# Designing a nanobody against 3-dehydroquinate dehydratase

The target is bacterial 3-dehydroquinate dehydratase: MAKKQIEPGTKPLICTPLVGTTKELIFEQLQQVLSKRPDVIEWRADFFQDIANTDAVVAIAKQIQALCGDAPLIFTIRSQFEGGQPIALSDAEVIELDAAICKAAAAEYVDCELRNDLQRINKLRQAASQSGTKIIGSFHNFHQTPSRADIVNKLAEAAEKQLDVAKVAVMPQTLEDVLTLLSATLEAKSRLSIPLITMSMGKYGMVSRMIGGVFGTSLTFAVGAQASAPGQVPIEELRTVLQTVENTMGN

The starting nanobody, numbered sequentially along its chain: EVQLVESGGGLVQPGGSLRLSCAASGRINSIGNLGWYRQAPGKGRELVAGINARNGYTGYADSVKGRFTISRDNAKNTLYLQMNSLRPEDTAVYYCAFKKFIEGVGPLGLAYYWGQGTLVTVSS

Folding the sequences together gives this model.
């Protein structure tokens, strides 16, 4: 089955993460999420209790992938420095696990944090090229919004390192911070040829999840389960908003 | 619902040591994390050390590896940061934080609960 691709455009794909701590919880969550027909599934493997067991991780990724139909799977181990869980793997061991996912073709995309040194990034690029797996070069700041120029430079860094997708997520303290993120996205869209994933997080930034496609984001995130906090958007509501924007713009 | 109170900051000479404490009250669940963050004057807030509340695994920023140790006393619901071999660049307000997962906000829905901060000054 042909998988959807993260590509530049005005209507971003809707991604929903899986965060189960056990295999059973991961697949229970997957069943609930798939009924809502997200465009992309992300597995946040940093939540998985047996993440140090490479064979188990690869097998679970293949099983998720097989159930996703035309939705691509993003395999993500998010570090504690960028909002994830502390885990019993070094940065080098994380890259080796990412490479194992690539070699098994167990996901269409693998997330790689730009904070990794170039040697680790190049090692992952080599493994990914063998299977056609694409790499999302990512940066997350859960505390503040950097300057417009710093955001553009971070997005450009992914392209400079020959990664396939650039991702930046930042935390607004003000509505002006949301404008900063959107402005940076628009500038990067005009300068870079790879797809962009950007978001302003939290309650202030939720508008960027709805309208960011106009400014150049190719992926946005929605909850697969019940909304439980300000700023969460269910898949169905987000889909309606994205369709309205697309129709109104005459695309 | 989670409240965090830091203590132990102060003035110390380069090469000295300090131990920060964070008393936590309220419910800390297995999906959340505890951590120490710092903010130097004119800089953004950065993670120094984190501990996974479920399994106790720790992680450190490169700038503090080998000098700082995070630990937790579950019986006292207290988080510690042992800071050794302090340098002037470690001068900052140090914050204890609890990071709780809230699905669907940002790339992964996280809420941070912060303490008030405690000032550490390393003066040469």

All structures and binding effects here are computed, not observed.

## Round 1: G109E

Does G109E impair binding?

Result: No, it improves predicted binding and becomes the working design. Gly109, in the binder's CDR3, has no steady contact. Glutamate forms a salt bridge with target Arg209 and a hydrogen bond to the Gly202 backbone. These probably outweigh the loss of binder Tyr37's packing on target His143.

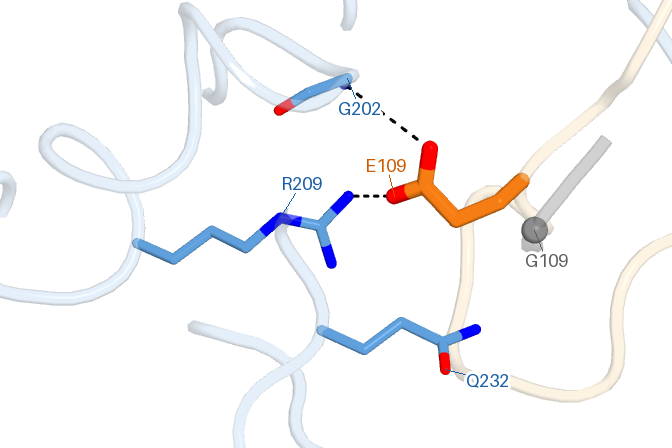
G109E beside target Gly202, Arg209 and Gln232, with the old side chain gray, the new orange and target residues blue. These views use one predicted model apiece and draw its polar contacts as dashes; only those that persist from model to model count as bonds in the text.

## Round 2: N52D

How does N52D compare with the working design?

Result: It probably underperforms and is dropped. Asn52 in CDR2 hydrogen-bonds to target Gln85 and rests against Pro86. With aspartate, no reliable binding pose emerges, perhaps because it adds a charge and cannot donate a hydrogen bond.

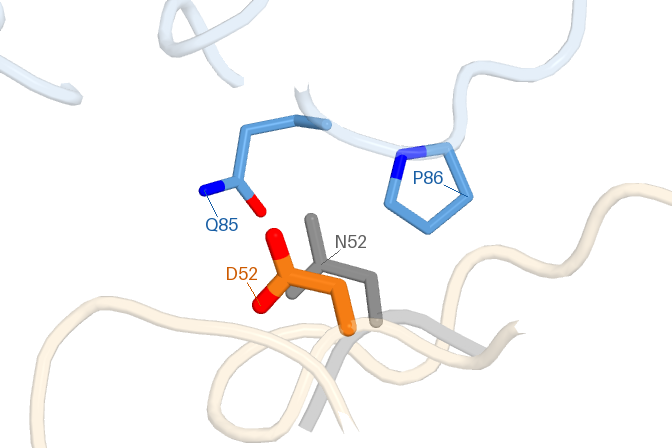
N52D beside target Gln85 and Pro86.

## Round 3: I51L/G59A/P107F/L108Q

Does I51L/G59A/P107F/L108Q raise, lower or preserve binding?

Result: It lowers predicted binding and is discarded. Before the swaps, CDR2's Ile51 grazes target Pro86, and Gly59's backbone bonds to target Gln80. In CDR3, Pro107 nestles against target Phe142, Ala169, Met199 and Met201, while Leu108 brushes Arg44 and Phe142. The variant cannot be placed confidently. Phenylalanine may crowd the proline's niche, but no swap is tested alone.

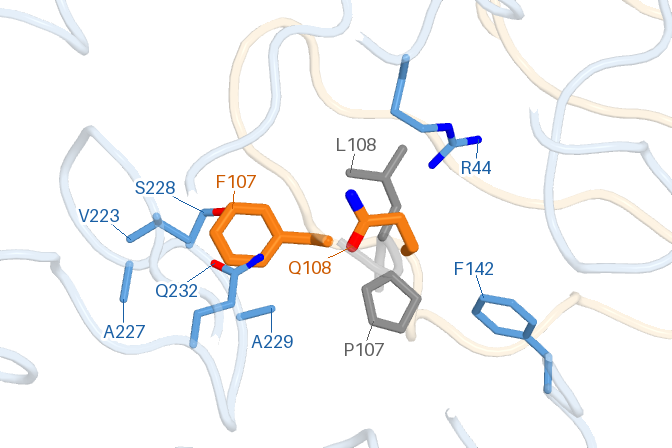
P107F/L108Q overlaid on the earlier pose, near target Arg44, Phe142 and Val223.

## Round 4: R54N/Y57A/K99R

Does R54N/Y57A/K99R weaken binding?

Result: No, predicted binding improves, and all three swaps are kept. In CDR3, Lys99 only skims the target, whereas arginine, with its branched hydrogen-bonding tip, engages the backbones of target Gln80 and Gly84. CDR2 gives ground: Asn54 loses the arginine's packing on target Thr21 and bond to Gln49, and Ala57 keeps target Ile87 but loses Ala88. Arg99 plausibly drives the gain, though it is not isolated.

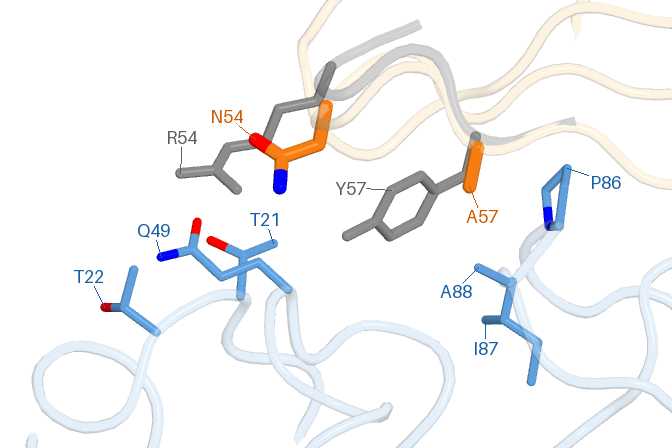
Y57A/R54N near target Thr21, Gln49, Ile87 and Ala88.

## Round 5: G50K/G106N

How does G50K/G106N fare against the working design?

Result: It probably underperforms by a wide margin and is dropped. Gly50 in CDR2 bonds through its backbone to target Gln80, and Gly106 in CDR3 grazes target Pro17. The variant finds no dependable pose. Either glycine may supply room or flexibility that a larger residue removes.

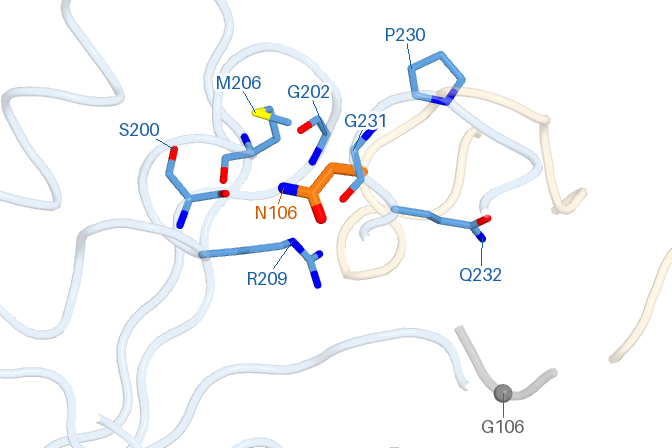
G106N overlaid on the earlier pose, near target Met206, Arg209 and Gln232.

## Round 6: G32S

Does G32S raise, lower or preserve binding?

Result: It roughly preserves predicted binding and is not adopted. Glycine and serine alike just brush target Gln85 from CDR1, so the hydroxyl seems to add little. Binder Ala57 gains contact with target Ala88, without evident benefit.

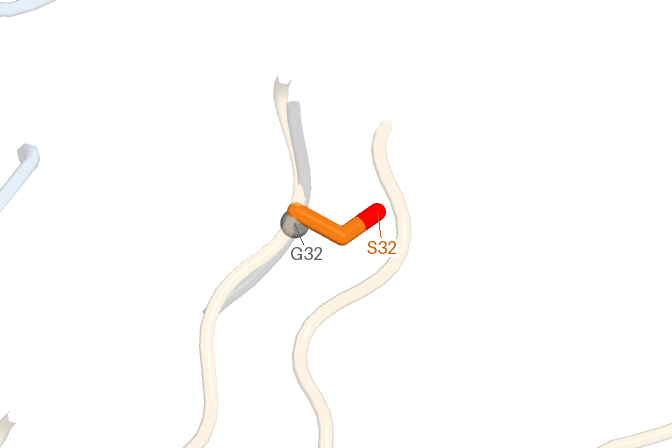
G32S, with no target residue close enough to draw.

## Round 7: N33A/V105F

Does N33A/V105F impair binding?

Result: No, predicted binding improves, and the pair is carried forward. Ala33 in CDR1 lies against target Pro86, as asparagine did. In CDR3, valine's light touch on target Pro17 and Val223 becomes phenylalanine's on Val223 and Gln232. At target Gln85, binder Phe101 gains packing while Ile31 loses a backbone bond. These contacts do not clearly explain the gain.

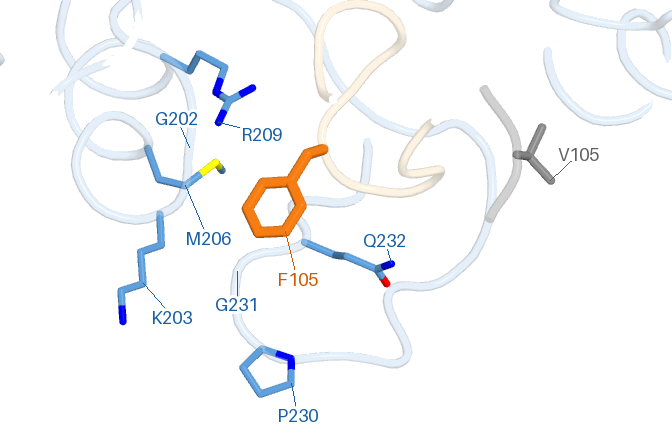
V105F near target Met206, Arg209 and Gln232, with the old binder overlaid on the new pose.

## Round 8: G50A/R99Y/F101L/P107I

How does G50A/R99Y/F101L/P107I compare with the working design?

Result: It probably performs far worse and is discarded. Ala50 in CDR2 settles against target Pro86, and CDR3's Tyr99 bonds to the Gly84 backbone in place of arginine's bond to Gln80. Leu101, however, loses phenylalanine's packing on target Phe47 and Gly83 through Gln85. Ile107 merely grazes target Arg44, where proline lay against Pro17 and Phe221. Binder Tyr37 regains target His143, while Tyr112 loses Phe142. Lost CDR3 packing is a likely, though unproven, cause.

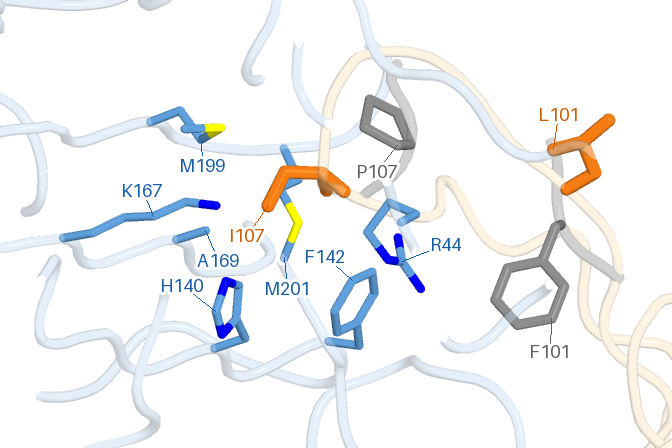
P107I/F101L near target Arg44, His140, Phe142 and Met199.

## Round 9: F105M

Does F105M raise, lower or preserve binding?

Result: It leaves predicted binding about level, so Phe105 stays. Where the CDR3 ring skims target Val223 and Gln232, flexible methionine fits against Thr16, Pro17, Ala222 and Val223. More contact need not mean a better design.

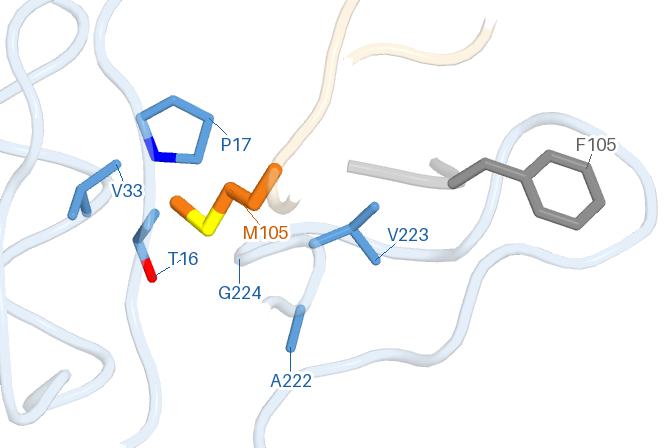
F105M near target Thr16, Pro17, Ala222 and Val223, with the old binder overlaid on the new pose.

## Round 10: F105I/E109S

Does F105I/E109S weaken binding?

Result: No, predicted binding is left essentially intact, and the working design stands. In CDR3, Ile105 sits more closely against target Val223 and Gln232. Ser109 only brushes Gln232, giving up glutamate's salt bridge to target Arg209, bond to Gly202 and packing on Met201. The isoleucine may compensate, or glutamate may matter less in this background.

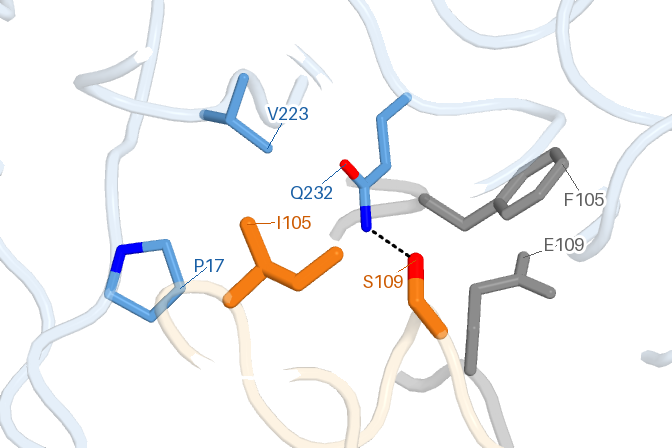
F105I/E109S near target Pro17, Val223 and Gln232, with the old binder overlaid on the new pose.

## Round 11: G32L/N54L/F105Y/Y112E

How does G32L/N54L/F105Y/Y112E fare against the working design?

Result: It probably underperforms and is dropped. Three light contacts firm up: CDR1's Leu32 meets target Phe47 and makes a backbone bond to Gln85, CDR2's Leu54 meets Thr21, and CDR3's Tyr105 meets Gly231 and Gln232. But Glu112 in CDR3 hardly reaches target His143, whereas tyrosine lay against both it and Phe142. Trading a ring for a charge beside these aromatic residues may outweigh the gains.

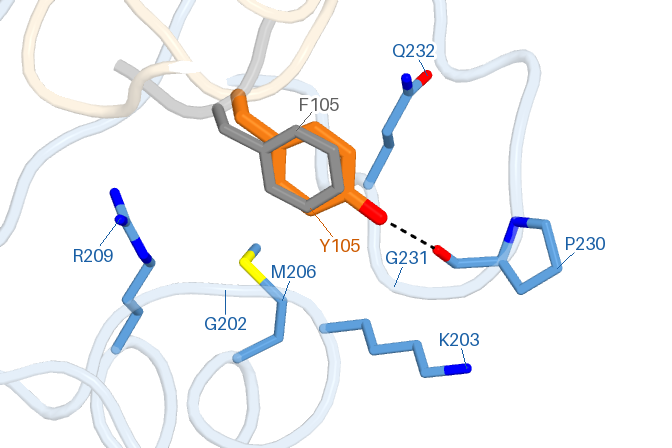
F105Y near target Arg209, Gly231 and Gln232.

## Round 12: N52I

Does N52I raise, lower or preserve binding?

Result: It sharply lowers predicted binding and is discarded. Isoleucine presses against target Gln85 and Pro86 but loses this CDR2 asparagine's hydrogen bond to the Pro86 backbone. Binder Ile31 and Ala61 gain contacts, yet Tyr112 loses target Phe142, and binder Asp62 approaches the like-charged target Asp91. Together with N52D, this suggests that position 52 needs a neutral hydrogen-bond donor.

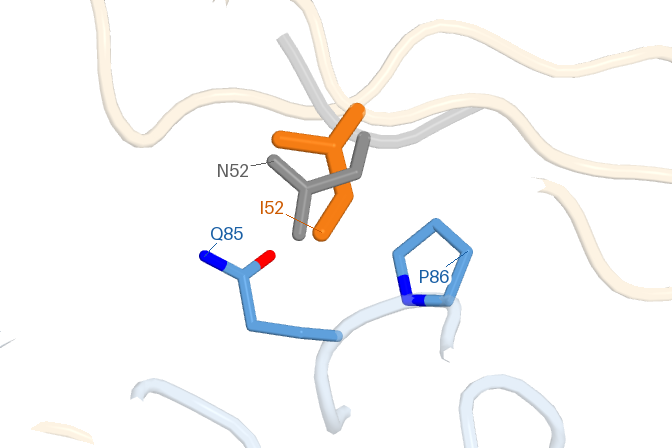
N52I beside target Gln85 and Pro86.

## Round 13: I31L/G59D/L110I/Y112F

Does I31L/G59D/L110I/Y112F impair binding?

Result: No, predicted binding improves, and all four swaps are kept. Leu31 in CDR1 retains target Phe47 and restores the backbone bond to Gln85. Asp59 in CDR2 keeps glycine's backbone bond to target Gln80 and adds packing on Gln80 and Pro86. In CDR3, Ile110 still meets target Gly83 and Phe142, and Phe112 still meets Phe142 and His143, so tyrosine's hydroxyl appears dispensable. Binder Asn54 gains target Thr21, while Glu109 loses Met201. No single swap can be credited.

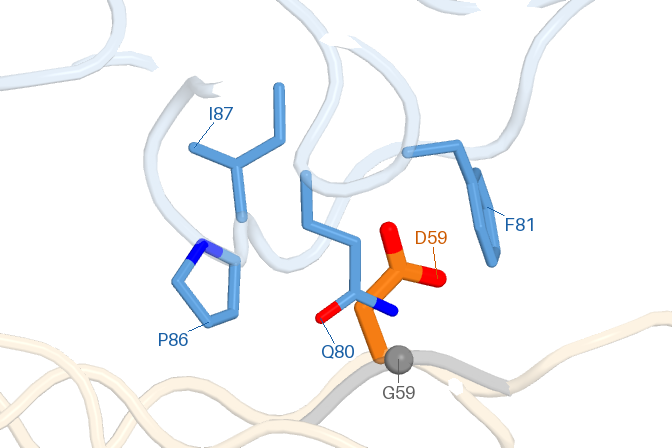
G59D near target Gln80, Phe81, Pro86 and Ile87.

## Round 14: I51M

How does I51M compare with the working design?

Result: It probably matches it, so Ile51 stays. Both side chains only graze target Pro86 from CDR2, which may explain the indifference. Binder Asn54 slips from target Thr21 at no apparent cost.

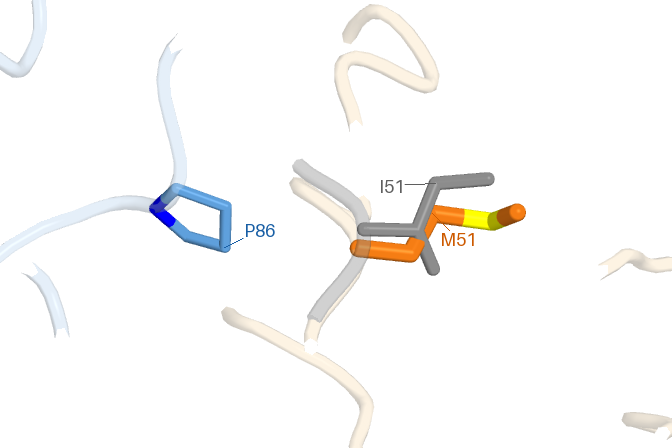
I51M beside target Pro86.

## Round 15: R99Q/G106K

Does R99Q/G106K raise, lower or preserve binding?

Result: It greatly lowers predicted binding and is dropped. In CDR3, the shorter Gln99 loses arginine's bonds to the target Gln80 and Gly84 backbones. Lys106 finds no steady partner where glycine skimmed target Pro17, Met199 and Phe221. The binder shifts, and its Leu31, Asn54 and Asp59 lose contacts. Either swap could be responsible.

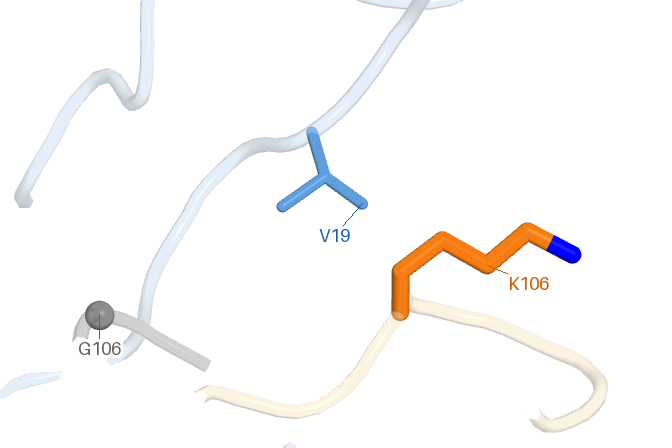
G106K near target Val19, with the old binder overlaid on the new pose.

## Round 16: N54Y/R99V

Does N54Y/R99V weaken binding?

Result: Yes, predicted binding is severely impaired, and the pair is discarded. Beforehand, CDR2's Asn54 rests on target Thr21, and CDR3's Arg99 bonds to the target Gln80 and Gly84 backbones. Afterward, no reliable pose emerges. Valine's side chain cannot make those bonds, though tyrosine's bulk may also contribute.

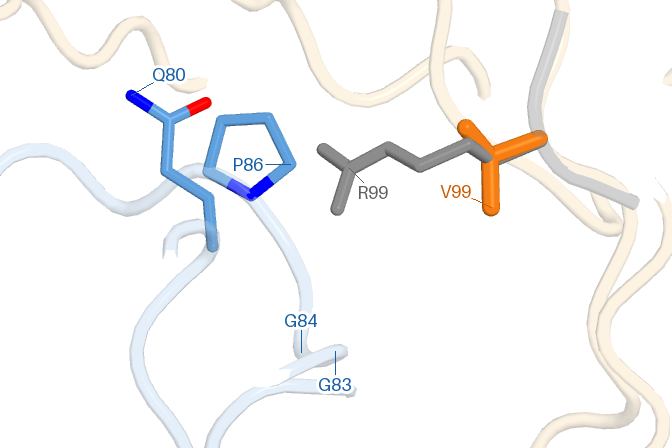
R99V overlaid on the earlier pose, near target Gln80, Gly83, Gly84 and Pro86.

## What this target wants

The best design comes from round 13 and combines I31L/N33A/R54N/Y57A/G59D/K99R/V105F/G109E/L110I/Y112F. It is predicted to bind far better than the start, with a confidently modelled interface.

Its sequence is: EVQLVESGGGLVQPGGSLRLSCAASGRINSLGALGWYRQAPGKGRELVAGINANNGATDYADSVKGRFTISRDNAKNTLYLQMNSLRPEDTAVYYCAFRKFIEGFGPLEIAFYWGQGTLVTVSS

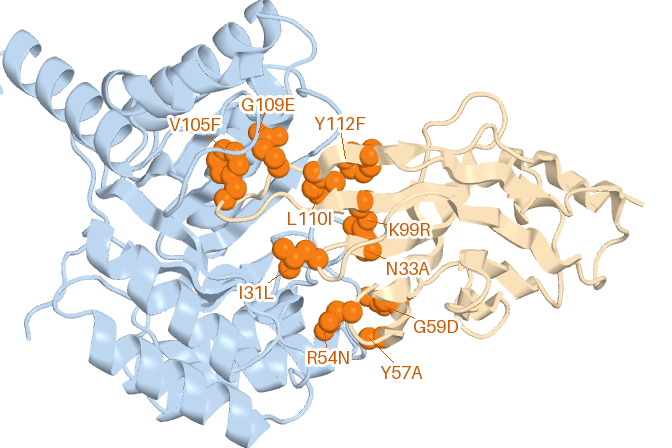
The final complex, with the target pale blue, the binder pale orange and side chains changed from the start as orange spheres.

The predictions favor a firm hold on the target loop from Gln80 to Ile87. On the binder, that means arginine at 99 to reach the loop's backbone, neutral asparagine at 52 beside Pro86, and backbone bonds from Leu31, Gly50 and Asp59.

They also favor shaped, nonpolar contacts from CDR3: Phe101 against target Phe47, compact Pro107 against Met199 and Met201, and Ile110 and an aromatic residue at 112 against Phe142. Glutamate at binder position 109 helps when introduced, though the final model shows only its bond to target Gly202. Binder position 105 accepts several hydrophobic side chains, and modest swaps at 32 and 51 change little.

The clearest things to avoid in the binder are aspartate and isoleucine at 52. The predictions also discourage replacing Arg99, Phe101 or Pro107, enlarging Gly50 or Gly106, and placing glutamate at 112, although those warnings all come from combined swaps.